# Redesigning a nanobody against a Nocardiaceae sensory transduction regulator

The target, a sensory transduction regulator from Nocardiaceae: MSDAAQTLLARTEAALAPLGAVERADDGSLRFEYSGALCSVSAMTLTDGLDVLALTCVLAWDVPASDAVPQRIATLNADIQFGTVLAVDRGETVDVILRYTFPAGGLDDTALTTMVLLVLSATADARETLA

The starting nanobody, numbered sequentially along its chain: QVQLVESGGGLVQAGGSLRLSCVVSGSIDWDTRMGWYRQAPGKQRELVAAINVLGQTRYVDSVKGRFTISKDNAKKTVYLQMNSLKPEDTADYFCNLGNHLTPEPDVWGQGTQVTVSS

Structure prediction before any mutation:
């Protein structure tokens, strides 16, 4: 992970700190829980001056594999502005995740915090709808 | 390297109870979920119950109210309490470990046989 990506991730960790405990994993990603969802944040530099955050949140897990799952995902994606919902196939069951990746290195701390909170709000809303 | 060892299977009369245990050797990640699957002869393997690191649980409808999954983090052990057993519960029961956000293959135990006689 580049120095710029490390700096962005540290800024993101500071933005998340008021929400609860945040852990750093061995791969450098941030790990935390939000409204019952397991969430991960990583950062990367694509080129000089372009640092990107990737947020991934678990919406549902070990859902029975059925034809209804893709339809529910399509309905969620029609209404979500900050994230994409997708199924992760585990064989007999699926996990449903929300993922969002966006340029963040040039954002001031207020804008960075706002974007992160918008994604977490979408996560919480989607979890409620799937419940 | 993670390994799973199941125990607690056996023969029991319908209406009886058994408690399955699964001991994990190795590290457990923050996004780990542990579960029990079962496979009866001639049938596809199905999820029975699962629990994640937050203590959230999932059950297949046919066992709700009868089976309870729980864990003991200090012993790295997951339990399946099976009450009001029916002949239809007869199967090999497998402990399974998977990660939600980490792209790792699931880990499976060798299984423990449960036989419910009428």
């Amino acid at each position: 992970m580049s120095d710029a990506a490390q700096t962005l991730l540290a800024r993101t960790e500071a933005a998340l700190a008021p929400l609860g405990a945040v852990e750093r994993a061995d791969d450098g990603s941030l790990r935390f829980e939000y409204s019952g969802a397991l969430c991960s944040v990583s950062a990367m530099t694509l080129t000089d001056g372009l640092d990107v955050l990737a947020l991934t949140c678990v919406l549902a897990w070990d859902v029975p594999a059925s034809d209804a799952v893709p339809q529910r995902i399509a309905t969620l994606n029609a209404d979500i502005q900050f994230g994409t919902v997708l199924a992760v196939d585990r064989g007999e069951t699926v996990d449903v995740i929300l993922r969002y990746t966006f340029p963040a290195g040039g954002l001031d701390d207020t804008a960075l915090t706002t974007m992160v909170l918008l994604v977490l709000s979408a996560t919480a809303d989607a979890r409620e709808t799937l419940a | 390297q993670v390994q799973l060892v199941e125990s607690g299977g056996g023969l029991v009369q319908a209406g009886g109870s058994l408690r399955l245990s699964c001991v994990v050797s190795g590290s457990i990640d923050w996004d780990t979920r542990m579960g029990w699957y079962r496979q009866a002869p001639g049938k596809q393997r199905e999820l029975v119950a699962a629990i994640n690191v937050l203590g959230q649980t999932r059950y297949v409808d046919s066992v709700k109210g009868r089976f309870t999954i729980s864990k003991d983090n200090a012993k790295k052990t997951v339990y399946l309490q099976m009450n009001s057993l029916k002949p239809e519960d007869t199967a090999d029961y497998f402990c399974n470990l998977g990660n939600h956000l980490t792209p790792e293959p699931d880990v499976w135990g060798q299984g423990t046989q449960v036989t419910v006689s009428s």

Every structure here is computed, and every statement about binding is a prediction rather than a measurement.

## L101F

The binder's L101, in CDR3, rests against T56, V58 and I97 of the target. For binding, L101F is predicted to be neutral. The ring keeps the target's T56 and V58 and trades I97 for C57, apparently an even exchange. The starting design remains the template, the best design so far, on which each mutant is built.

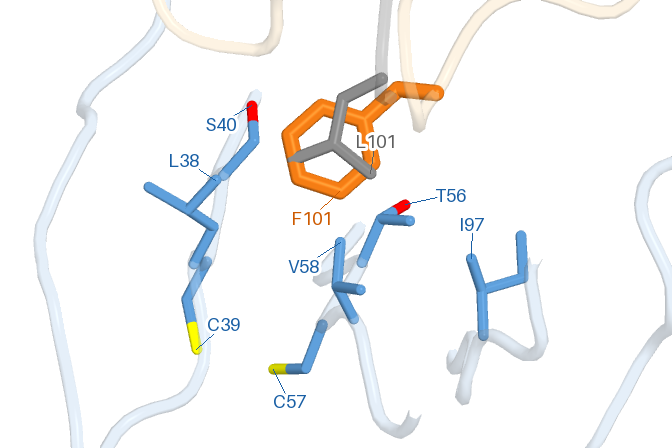
L101F near target T56, C57, V58 and I97, with the old side chain gray, the new one orange and target residues blue. In every panel, a dashed line is a polar contact in that particular model; the discussion ignores those that don't recur across predictions.

## W30I and Q56D

In CDR1, W30 covers target R31, L38, C39 and S40, while Q56 in CDR2 hydrogen-bonds to the backbone of target G36. Together the changes weaken predicted affinity. I30 touches only target R31 and F32, and D56 gives up the hydrogen bond to lie against target W61. Either loss could be responsible.

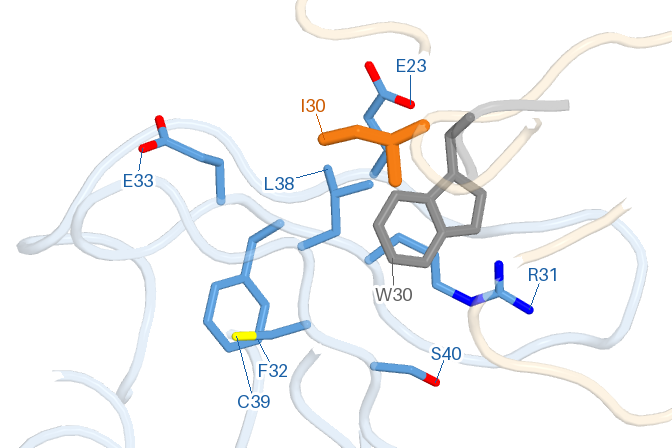
W30I beside target R31, F32, L38, C39 and S40.

## D31T and L101H

The binder's D31, in CDR1, grazes target L38, and L101 sits on the T56, V58 and I97 patch. This pair is modelled as affinity-reducing. T31 makes no lasting contact, and H101 retains only target T56. A polar ring may suit this largely nonpolar patch poorly, though D31T could share the blame.

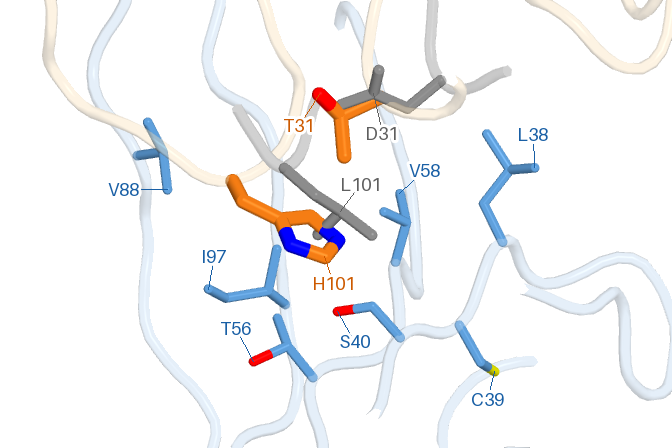
L101H and D31T, with target L38, T56, V58 and I97.

## D31T, T57P and R58L

The binder's D31 brushes target L38, and T57 in CDR2 brushes target W61. Its neighbor R58 leans on W61 and hydrogen-bonds to that residue's backbone. The prediction is a large loss. No reliable pose emerges, so contacts cannot explain it, although proline could distort the strand leading out of CDR2.

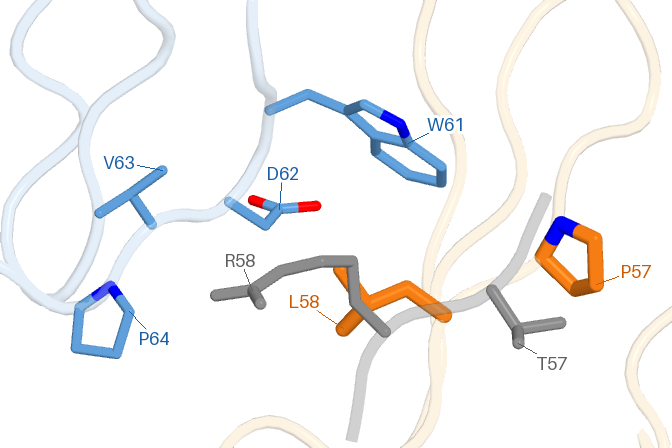
R58L and T57P near target W61 and D62.

## N52I

N52, in CDR2, lies against target W61. With N52I in place, the binder is predicted to fall far below the template. I52 keeps W61 and adds target L38, while the binder's V53 loses L38. That hardly explains so large a drop; perhaps asparagine helps shape the loop.

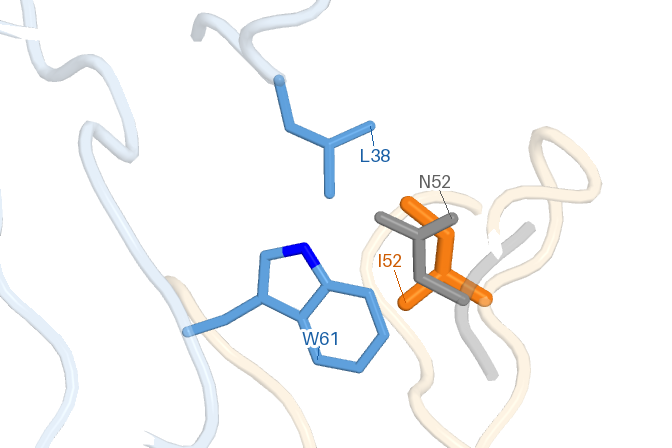
N52I with target L38 and W61.

## A50Q

A50, at the start of CDR2, also touches target W61. A50Q is predicted to be highly detrimental to binding. The mutant has no trustworthy pose, but a plausible reading is that the space beside the tryptophan fits a methyl group and cannot take glutamine.

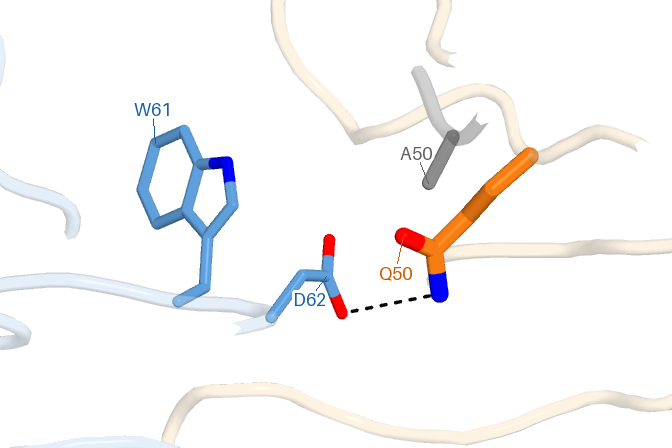
A50Q next to target W61 and D62.

## N52S and L54Q

In CDR2, N52 contacts target W61, and L54 contacts target E33 and L38. These changes lower the computed affinity. S52 scarcely reaches W61, Q54 keeps only L38, and the binder's V53 slips off L38. Thinner packing probably outweighs a new hydrogen bond from the binder's Q56 to target E33.

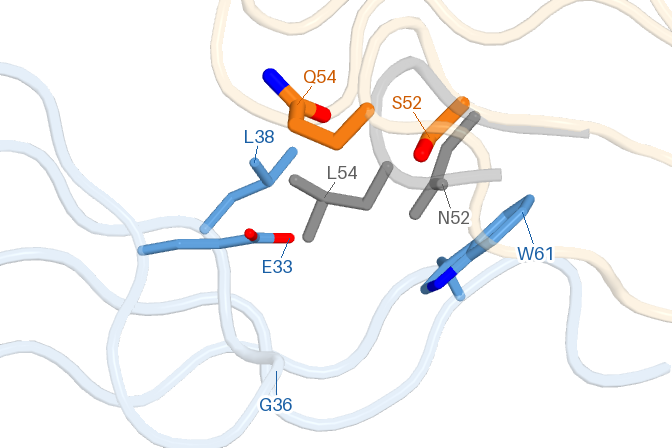
L54Q and N52S among target E33, G36, L38 and W61.

## I51D and N99D

I51 in CDR2 and N99 in CDR3 only skim the target, at W61 and R90 respectively. The mutant comes out as affinity-reducing in the model. D99 gains a salt bridge to target R31, but D51 has no stable contact, and the binder's W30 and R33 lose packing. Position 51 usually faces a nanobody's core, where a charge could be disruptive.

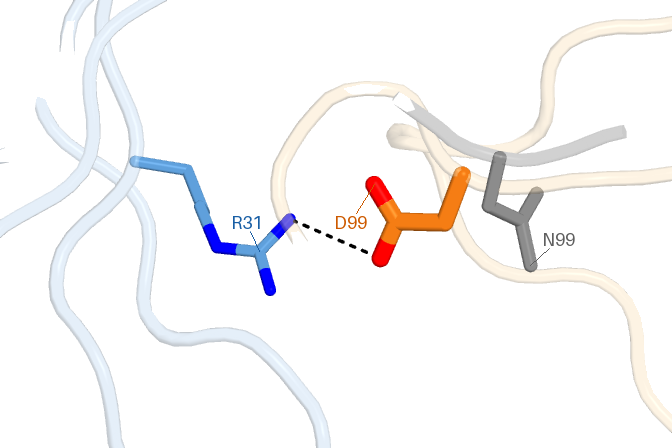
N99D with target R31.

## W30I, D31G and G98R

The binder's W30 covers target R31 and L38 through S40, while D31 and CDR3's G98 just graze target L38 and R90. The predicted result is essentially no change. I30 settles against target E23, R31, F32 and L38, and G31 stays marginal. R98 forms a salt bridge with target D62 but sits close to the positive R90. Gains and losses may cancel, and the template stays.

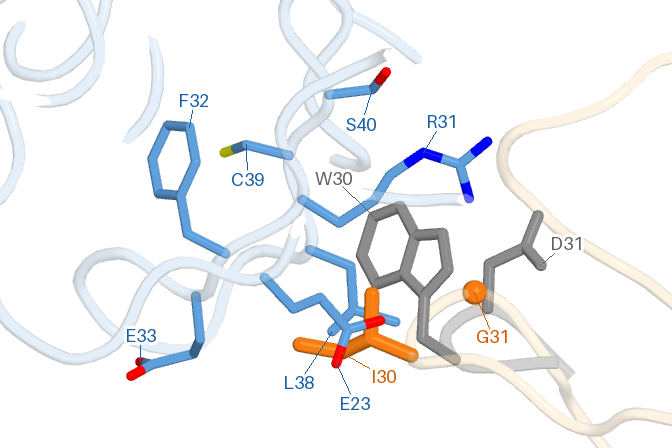
W30I and D31G near target E23, R31, F32 and L38.

## W30R

This time the binder's W30, lying across target R31, L38, C39 and S40, changes alone. With W30R, the binder is predicted to outperform the template. R30 forms a salt bridge with target E23, the binder's D31 pairs with target R31, and L101 now reaches R31 and L38. Both the charge pairing and the room vacated by tryptophan may help. This mutant becomes the template.

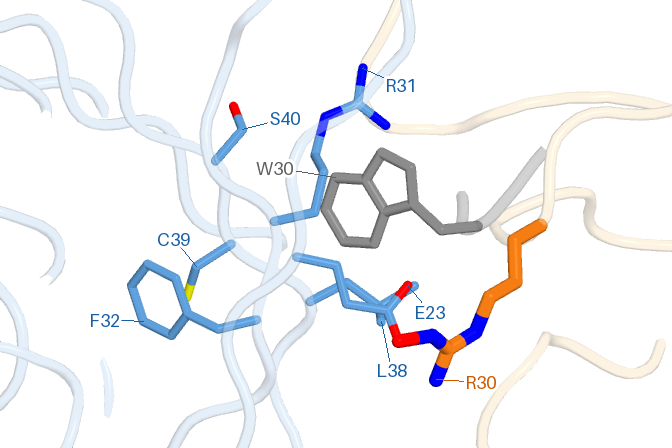
W30R with target E23, R31, L38, C39 and S40.

## G98R, H100F and L101F

In the template's CDR3, G98 has no steady contact, H100 touches target V58 and W61 and hydrogen-bonds to D95, and L101 spans target R31, L38, C39, S40 and V58. The trio is predicted to be beneficial for binding.

R98 bridges to target D62 and lies along R90. F100 gives up the hydrogen bond but adds target L38, and F101 adds target T56. Fuller coverage of a nonpolar surface is a likely reason, though no single change can be credited. All three carry forward.

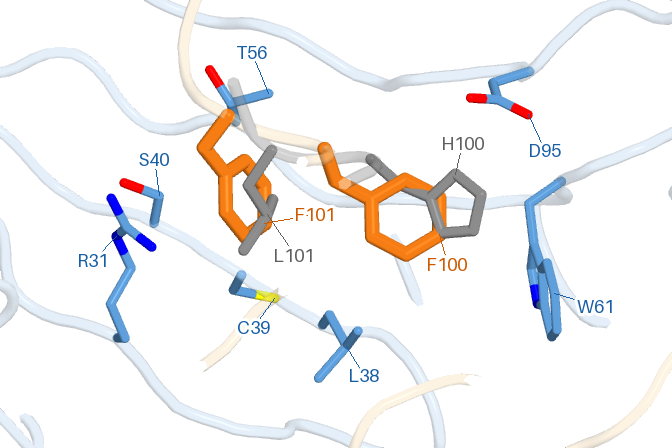
L101F and H100F against target R31, L38, S40, T56, W61 and D95.

## R33K and R98G

The binder's R33 (CDR1) and R98 both form salt bridges with target D62; R33 also rests on target W61, and R98 on R90. The changes sharply weaken predicted affinity. K33 pairs with target D62 and D95 but leaves W61, and G98 loses its salt bridge. Earlier templates managed with glycine at 98, which hints that lysine poorly replaces the flat arginine group against tryptophan.

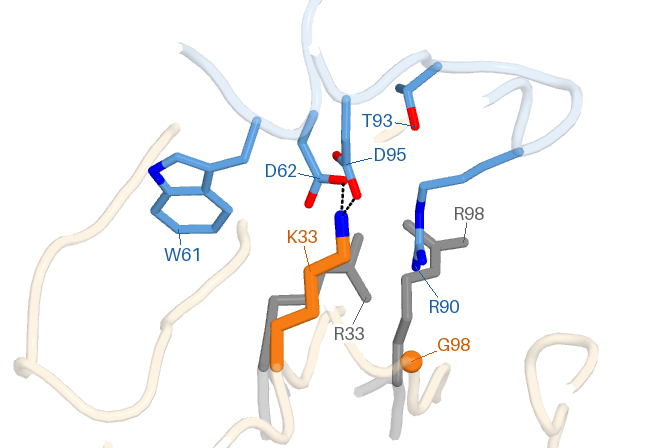
R33K and R98G near target W61, D62, R90 and D95.

## F101K

The binder's F101 fills a broad patch of target R31, L38, C39, S40, T56 and V58. F101K is modelled as strongly affinity-reducing. The pose shifts, and lysine turns to target D27 and S29, keeping only S40 from the old patch. Its new polar bonds apparently cannot replace the lost hydrophobic packing.

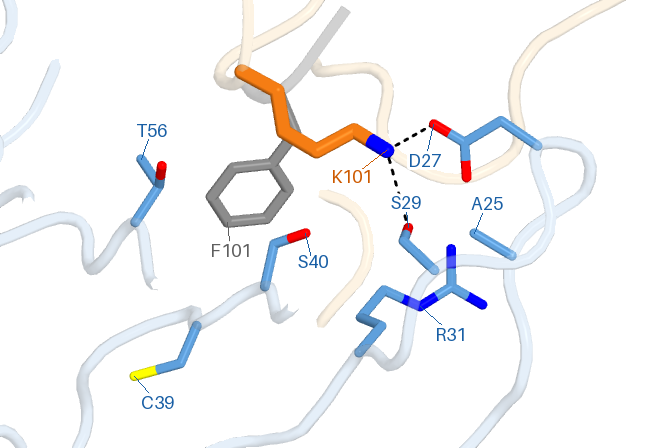
F101K with target D27, S29, R31, S40 and T56.

## R33N and T57I

The binder's R33 engages target W61 and D62, while T57 only brushes W61. The binding prediction is a large loss. Neither new side chain holds a contact. Asparagine is short and uncharged, so the missing arginine is the likelier cause, though it again changes alongside another residue.

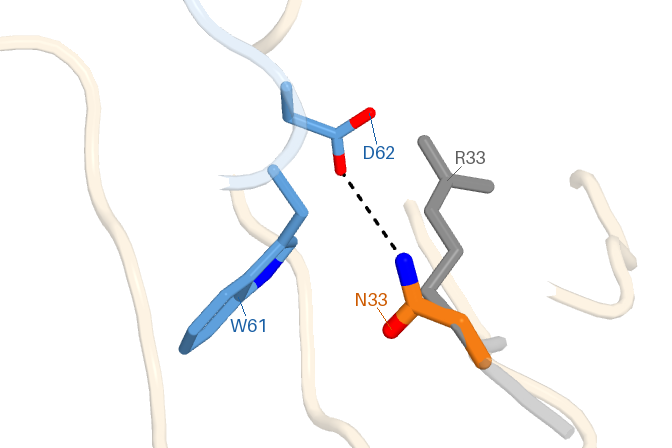
R33N beside target W61 and D62.

## D31G

In this template, the binder's D31 forms a salt bridge with target R31. With D31G, the binder is expected to roughly match the template. Glycine makes no lasting contact and nearby CDR1 contacts rearrange, suggesting the bridge is dispensable. The template keeps D31.

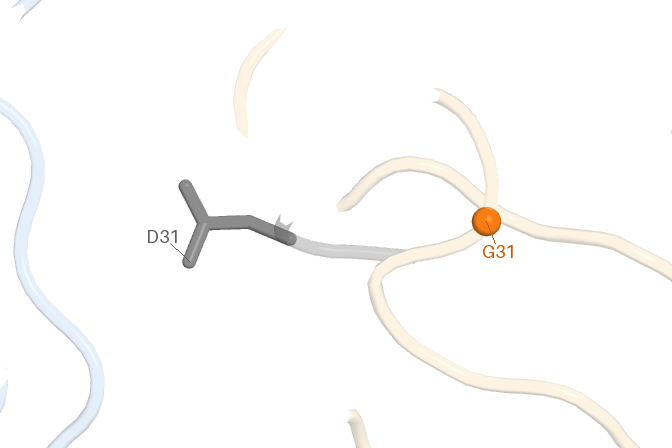
D31G, with the old binder laid onto the new pose and no target residue close enough to draw.

## R58L

The binder's R58 touches target W61 and D62 and hydrogen-bonds to the W61 backbone. For binding, R58L is computed to be neutral. Leucine loses the hydrogen bond but touches both residues, so packing seems sufficient here. That points toward T57P or D31T in the earlier triple mutant, albeit on a different template. R58 stays.

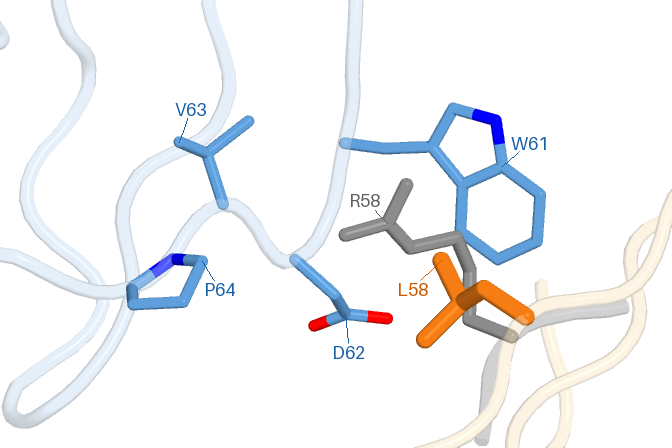
R58L against target W61 and D62.

## R30I and N99Y

The binder's R30 pairs with target E23 and touches R31, while N99 skims target R31 and R90. Together the changes improve predicted affinity. I30 gives up the salt bridge and nestles against target R31, F32 and L38, and Y99 makes a backbone hydrogen bond with target R90. Either could drive the gain, and both are kept.

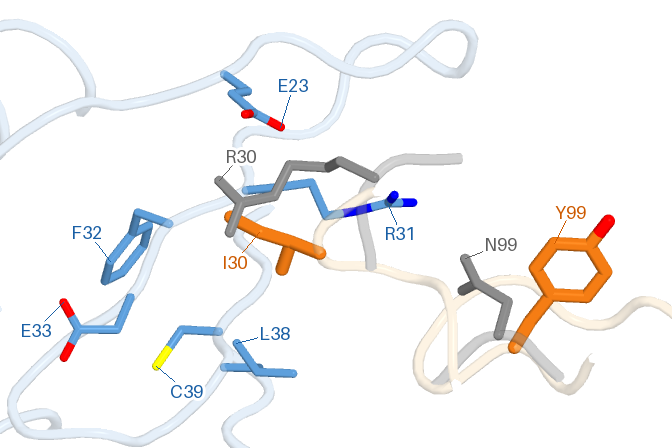
R30I and N99Y, with the old binder laid onto the new pose, near target E23, R31, F32 and L38.

## The resulting design

This last mutant is the best overall: QVQLVESGGGLVQAGGSLRLSCVVSGSIDIDTRMGWYRQAPGKQRELVAAINVLGQTRYVDSVKGRFTISKDNAKKTVYLQMNSLKPEDTADYFCNLRYFFTPEPDVWGQGTQVTVSS

It carries W30I, G98R, N99Y, H100F and L101F. Its modelled interface is confident, and it is predicted to bind far better than the start.

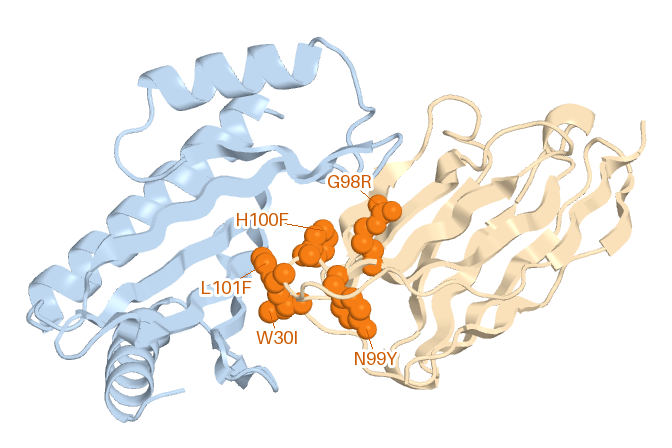
The whole final complex, with the target pale blue, the binder pale orange and side chains that differ from the start as orange spheres.

## What this target wants

The predictions favor hydrophobic coverage of the target's strands around L38, T56 and V58. Phenylalanines at binder positions 100 and 101 supply it in the best design, although L101F alone was neutral. At binder position 30, arginine is favored over tryptophan, and isoleucine does better still when accompanied by Y99.

Around target W61 and D62, they favor keeping the binder's R33, a small A50 and N52. The best design also uses R98 to pair with target D62, L54 to cover target L38, and Q56 to bond with the target's G36 backbone, though none was tested alone. Binder positions 31 and 58 look more forgiving, accepting glycine and leucine respectively.

The predictions argue against lysine at binder position 101, glutamine at 50 and isoleucine at 52. With less certainty, they also disfavor replacing R33, or introducing histidine at 101, aspartate at 51 or proline at 57. A new salt bridge is not enough by itself: several mutants gain one while losing packing, and their predicted binding falls.